# Side-chain swaps in a minibinder against a ParA family protein

The target is a ParA family protein from Pseudomonadota.

Target sequence: MSGSVQRILIANAKGGCGKSTVATNLASFYAAQGIGTALFDYDDQRSSTRWLSRRPSDKPAIHGVDASATSCLNVTRTWLLRVPENVERIIIDTPAGRKGDELIRQTKDINCIIVPVLPSPIDIQATADFIRDLLLLCKVRERHIKLAIIANRTRTNTLSFKALEKFLATLKIPVIARLRDTQQYTRAVEQGCGVHEIKSSHASRDVAHWNLLLNWLEAENNNQSEQTTHNHAQACIHT

Starting binder sequence: MSKALVRRLVRQVDAALPDGMSRDDRLEHIVIYVRVRLFGIFLQMPKRTEESEQQFVNALGDVRDIADEVLNQ

The two are predicted to dock like this:
Amino acid sequence: MSGSVQRILIANAKGGCGKSTVATNLASFYAAQGIGTALFDYDDQRSSTRWLSRRPSDKPAIHGVDASATSCLNVTRTWLLRVPENVERIIIDTPAGRKGDELIRQTKDINCIIVPVLPSPIDIQATADFIRDLLLLCKVRERHIKLAIIANRTRTNTLSFKALEKFLATLKIPVIARLRDTQQYTRAVEQGCGVHEIKSSHASRDVAHWNLLLNWLEAENNNQSEQTTHNHAQACIHT
Amino acid sequence: MSKALVRRLVRQVDAALPDGMSRDDRLEHIVIYVRVRLFGIFLQMPKRTEESEQQFVNALGDVRDIADEVLNQ
């Protein structure tokens, strides 16, 4: 990264896919690396904002912005986007299911989009439609926006998800992490922590997947993400 | 999934696009849209087997060439 602030949007077509869990964990992993991190919460459910309010003071700090409609009554949008000068990464947690002009606005000034996907056929189909809109309506490739999928709450590899991976491969969209369906995420969220910040011998596999995601996010120019070396980590996730 | 199905979908998407698009934009639009349609069709199949999965993969691969053929007509 060139030292400019990078904006990472966590977005999906359908609610309940674990978007806030992904956003909060990603922010906590960046903060643990000593990287100045902000977490913007545009969702009216305020899940990321509530997570920040629970965050222990002895954990690496994350700059929170409650940008939900309820909290924005008396400030301008420009004021809400201000972050401390040390912030290098901004994680953006948005409402699910944005379409049309709202989706175009949501992707303005974004460097990277991460799309969490549940393994169910309904969620998988909704994801394919959402990817279409990102490519054709939002023109994310023409705008040089990195795009990747996270498989969330996985227990086994389903036929529907294998089909999604083959479809995504034809579009050169990587699945960069597989996050298990484990109560460790619930425990971490309840404590204002990421999974790497709770005491659990059962979280080490998922920590490795999160580190693969961070490596992909921090890779210079997506030419490297199109080559086998960086995708070696993805291949371990996809089998 | 057959080349005939892919060609039918390509023609349907092409017919729905505005006349003023550049050929490159039109091709990219068709390729992405048809691949999404094929994925939806595959997911709604009552029986998904290794054979139907292979036919799906082959159909995804055929889309660009068939779209080029249709746009050259």

Every structure and outcome described here comes from computer prediction, and none has been measured in an experiment.

## Helix 2 near target R132

The first variant combines I32R and V36W in the binder's second helix. I32 lies against target R132, L135 and L136, and V36 against target R132 and F167. The pair comes out behind the starting design in the prediction. W36 reaches further, adding target A128, I131 and L171, but R32 finds no lasting partner, and binder R35 loses its hydrogen bond to the target backbone. Either a charge placed beside leucines or the bulk of the indole could be responsible.

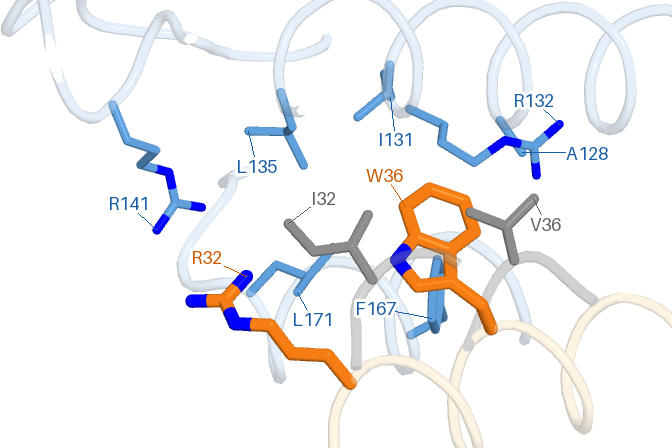
V36W and I32R near target A128, R132, L135 and F167, with old side chains in gray, new ones in orange and target residues in blue. Here and below, any dashes link polar atoms that lie close in one sampled model; only those that persist from model to model count as bonds in the text.

V36L changes only the valine that meets target R132 and F167. This swap is expected to hurt, so the starting design remains the current lead. Leucine keeps both partners and adds target A128, while binder D25 gains a salt bridge to target K139. These contacts do not explain the loss, though the space may suit a compact side chain.

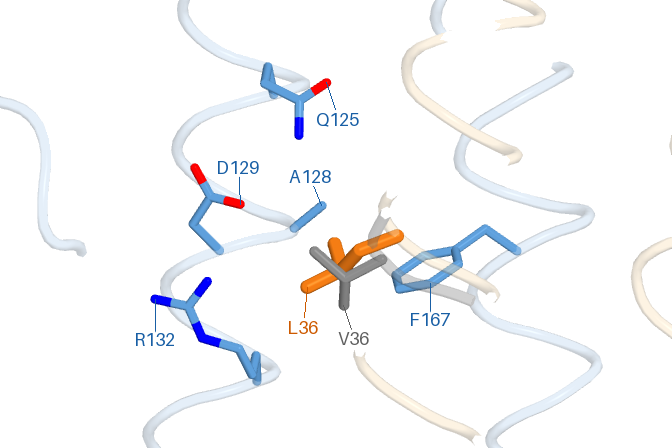
V36L beside target A128, R132 and F167.

## The edges of the interface

In helix 3, E53H replaces a glutamate that only grazes target K162 and K166. The result is a predicted gain, and this variant becomes the current lead. H53 settles against target L159, K162 and A163, and binder L43 and L60 pick up target P121 and K166, respectively. A largely uncharged ring probably covers this partly nonpolar surface better than a carboxylate does.

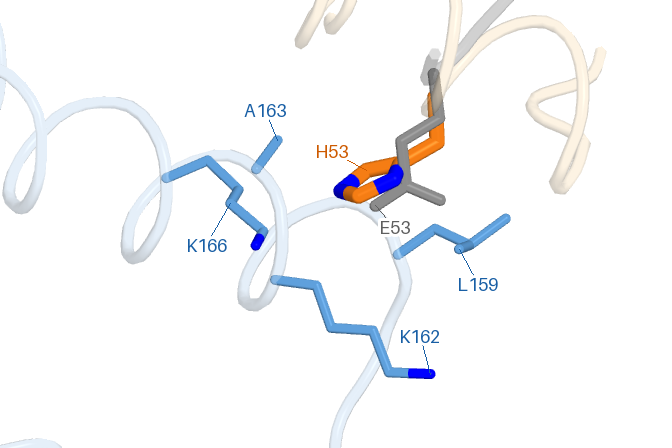
E53H among target L159, K162, A163 and K166.

The next variant pairs G40F with R48H. The backbone of G40 hydrogen-bonds to target Q125, and R48, in a loop, hydrogen-bonds to target S160. Together the swaps fall behind the current lead in the prediction. F40 rests on target Q125, A128 and D129, but both hydrogen bonds disappear, H48 only brushes target L159, and binder H53 slips off that leucine. The new ring may hold the helix away, although its effect cannot be separated from the loop change.

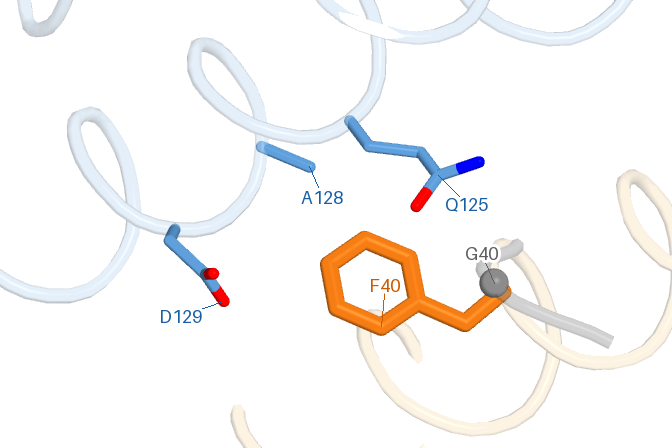
G40F next to target Q125, A128 and D129.

Y33R and R35K are made together, where Y33 contacts target R132 and L136, and R35 leans on target F167 and T170. The combination is expected to help and is carried forward as the current lead. K35 keeps the same partners and forms a hydrogen bond to T170. R33 retains L136 but brings its positive charge close to R132. The hydrogen bond is a plausible source of the gain, but neither swap is tested alone.

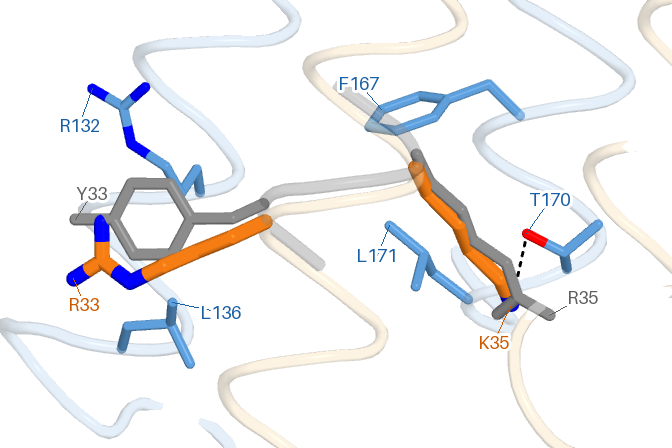
R35K and Y33R with target R132, L136, F167 and T170.

R33G then removes the arginine that touches target L136 and sits near target R132. The prediction is essentially unchanged, and the current lead keeps R33. Glycine makes no persistent contact with the target, which suggests that the arginine contributes little, or that its packing and its charge repulsion roughly cancel.

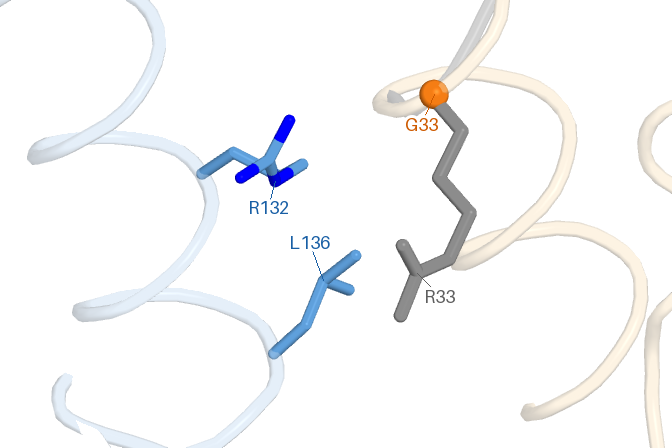
R33G opposite target R132 and L136.

## The nonpolar face and its borders

F39Y adds a hydroxyl to a ring surrounded by target I124, A128, A163, L164 and F167. A predicted loss follows. Tyrosine hydrogen-bonds to the target backbone at S160 and L164 and keeps most of the packing, but loses A128. The new bonds probably fail to repay the cost of taking a hydroxyl out of water and fitting it into a nonpolar pocket.

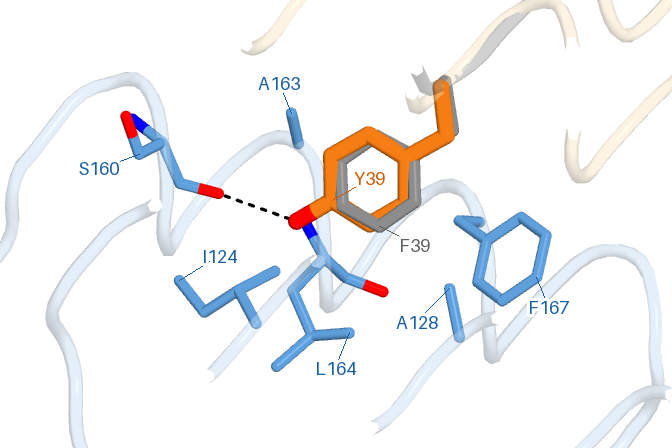
F39Y amid target I124, A128, S160, A163, L164 and F167.

I32V trims a methyl group from the side chain facing target R132, L135 and L136. The variant finishes level with the current lead in the prediction and is not adopted. Valine reaches the same residues, so a smaller branched hydrophobe appears sufficient here.

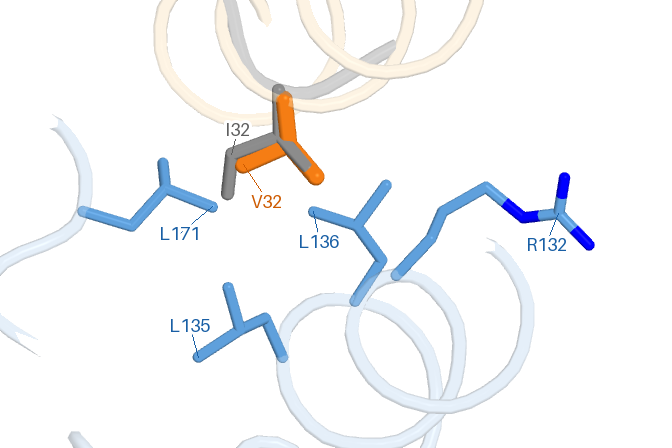
I32V facing target R132, L135 and L136.

With R48Q, the loop arginine that hydrogen-bonds to target S160 becomes a glutamine. No clear change is predicted, and R48 stays. Q48 preserves the bond and also lies against target L159, implying that a neutral polar side chain can do this job without the positive charge.

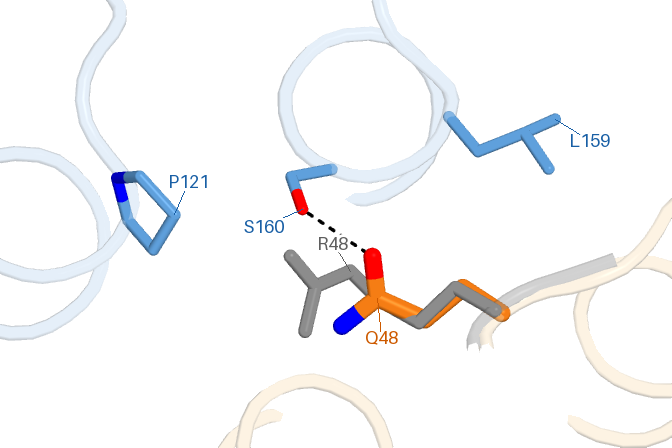
R48Q close to target L159 and S160.

F56I replaces the helix 3 phenylalanine that covers target A163. This variant comes out behind in the prediction. Isoleucine no longer holds any contact with the target, and binder L60 loses target T170. The shorter side chain seems unable to span the gap, which may loosen neighbouring packing as well.

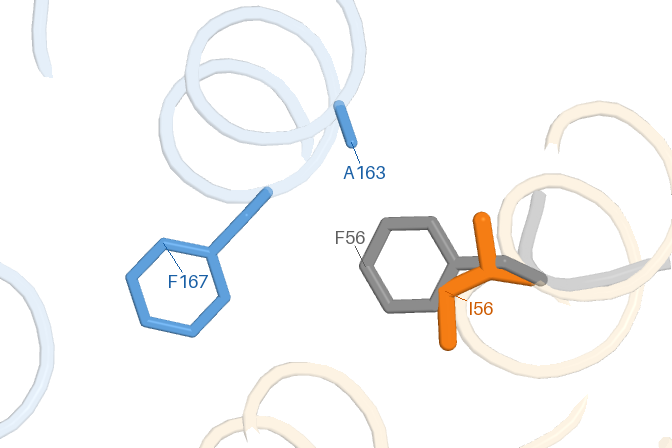
F56I across from target A163 and F167.

F42N and F56W alter two phenylalanines that both rest on target A163. The double swap is expected to hurt. W56 extends to target K166 and F167, but N42 is left at the fringe of A163. Binder H53 also loses target L159 and A163, and binder L43 loses target I124. A small polar residue may leave a gap at position 42, or the tryptophan may displace its neighbours.

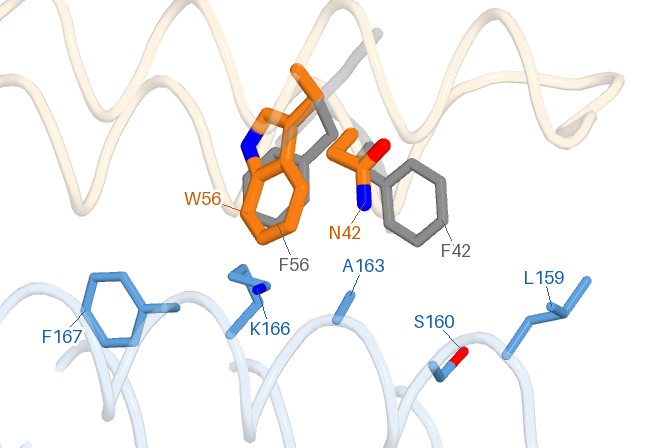
F56W and F42N around target L159, A163, K166 and F167.

## The C-terminal part of helix 2 and its surroundings

V36I is combined with L43S. V36 touches target R132 and F167, while L43 lies across target I124, Q125 and S160. The predicted loss is large. I36 adds target A128, much as leucine does at that position, whereas S43 keeps only a glancing contact with Q125. Losing the nonpolar cover at position 43 is a likely cause, but the unfavourable V36L result means that the larger residue at 36 may share the blame.

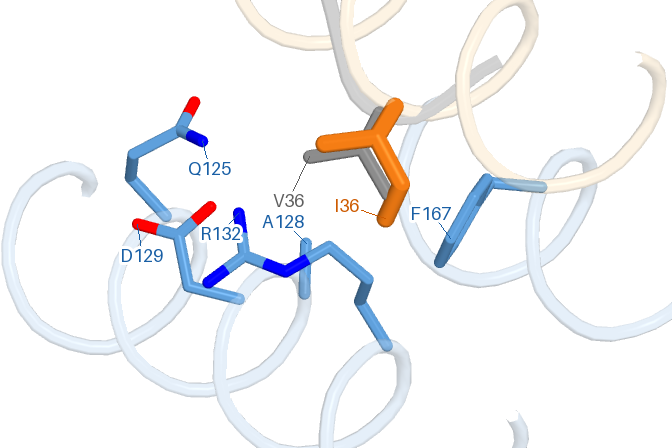
V36I near target A128, R132 and F167.

Another variant joins L43M to R48Q, changing the leucine on target I124, Q125 and S160 and the arginine bonded to S160. It runs about even with the current lead in the prediction and is set aside. M43 keeps I124 and S160 and trades Q125 for target P121, while Q48 again supplies the hydrogen bond. Since R48Q alone makes little difference, flexible methionine appears to be a fair substitute for leucine.

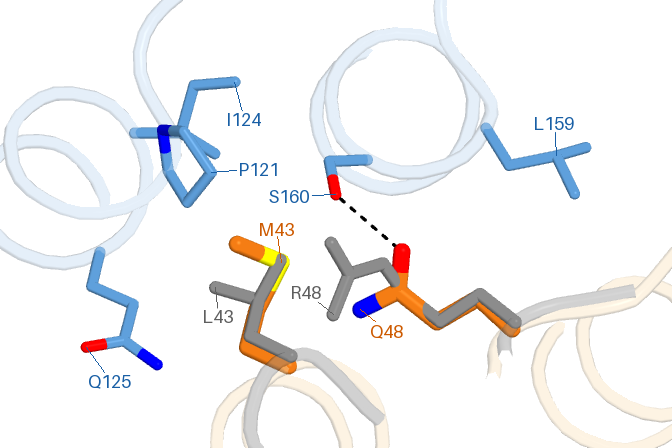
L43M and R48Q with target P121, I124, L159 and S160.

F42M changes only the ring at position 42, which sits on target A163. The prediction puts it behind the current lead. Methionine scarcely reaches A163, and binder L43 and H53 shed the same contacts as in the variant containing F42N. This repetition suggests that F42 helps hold its neighbours against the target, in addition to making its own contact.

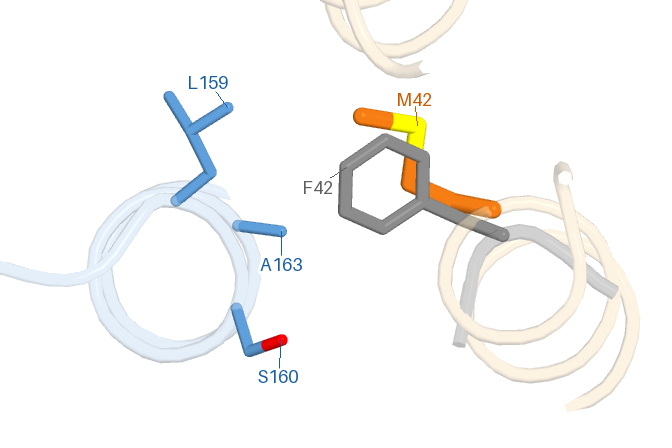
F42M beside target L159, S160 and A163.

L43W puts an indole in place of the leucine that meets target I124, Q125 and S160. This variant falls far behind in the prediction. W43 contacts target P121, I124 and S160 and even hydrogen-bonds to the P121 backbone, so a shortage of contacts is not the explanation. Methionine is tolerated with similar neighbours, which points to the size and rigidity of tryptophan as the likely problem.

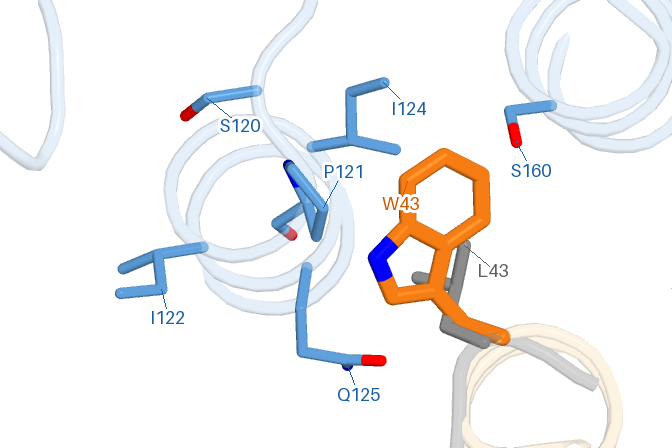
W43 and the leucine it replaces in L43W, near target P121, I124, Q125 and S160.

On neighbouring helix 3, H53L replaces the histidine lying on target L159, K162 and A163. The swap is predicted to be neutral, and H53 is retained. Leucine keeps K162 and A163, while binder E50 takes up the contact with L159. The earlier gain over glutamate therefore probably reflects better packing by an uncharged side chain, with no special need for histidine.

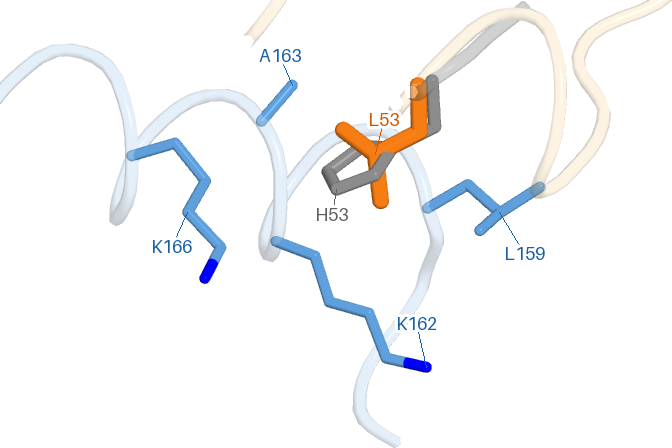
H53L against target L159, K162 and A163.

V34T modifies a helix 2 residue that has no regular partner on the target. The prediction hardly moves, and the current lead stands. Threonine also stays clear of the target, consistent with a position outside the interface that accepts a side chain of similar shape.

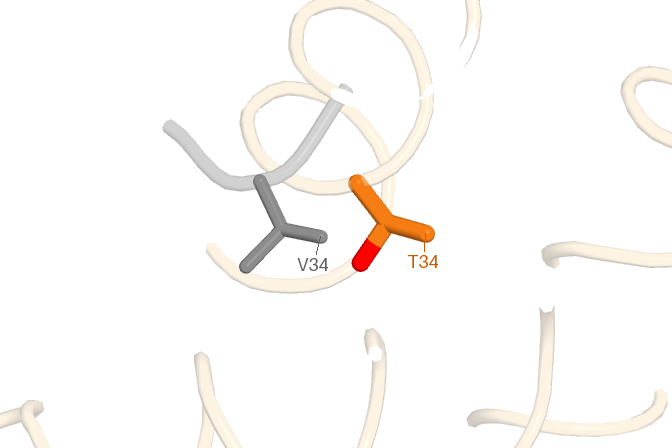
V34T, with no target residue near enough to be shown.

L43V shortens the side chain spanning target I124, Q125 and S160. It comes out about equal in the prediction and is not kept. Valine gives up those partners for target P121, and binder F42 gains target L159. The site seems to accommodate small or medium nonpolar residues through local adjustments.

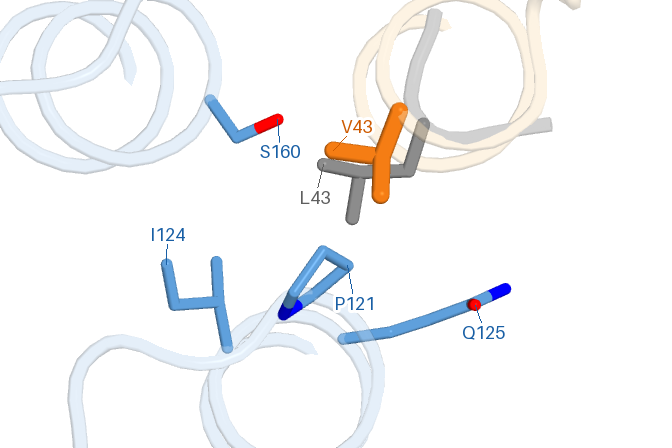
L43V among target P121, I124, Q125 and S160.

## What the target asks of a binder

The best design overall carries Y33R, R35K and E53H. It comes out far ahead of the starting design in the prediction, with a confidently modelled interface.

Final binder sequence: MSKALVRRLVRQVDAALPDGMSRDDRLEHIVIRVKVRLFGIFLQMPKRTEESHQQFVNALGDVRDIADEVLNQ

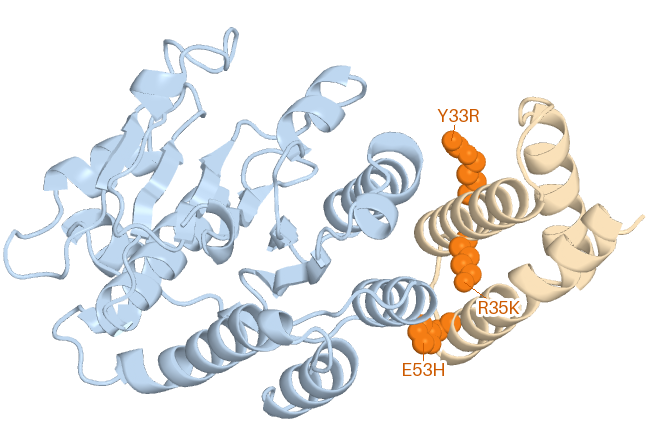
The whole final complex, with the target in pale blue, the binder in pale orange and the side chains that differ from the start as orange spheres.

The predictions favor a closely fitted nonpolar centre. Binder F39 occupies the pocket formed by target I124, A128, A163, L164 and F167, while F42 and F56 flank target A163, and phenylalanine fares best of the residues tried at each. Position 36 does best as valine, position 32 accepts isoleucine or valine, and position 43 accepts leucine, valine or methionine. Binder V57 and L60, which are never varied, extend the contact along target K166, F167 and T170.

At the edges, the predictions favor histidine or leucine over glutamate at binder position 53, and arginine or glutamine at 48 to hydrogen-bond with target S160. K35 bonds to target T170, although its benefit is seen only together with Y33R. Positions 33 and 34 appear less demanding.

The predictions argue against a hydroxyl on the ring at 39, leucine at 36, tryptophan at 43, and removing the aromatic ring at 42 or 56. Arginine at 32, phenylalanine at 40 and serine at 43 are also suspect, though each appears only alongside another swap. On this surface, extra contacts and hydrogen bonds often accompany a predicted loss, so they appear to matter less than a side chain that fits the available space.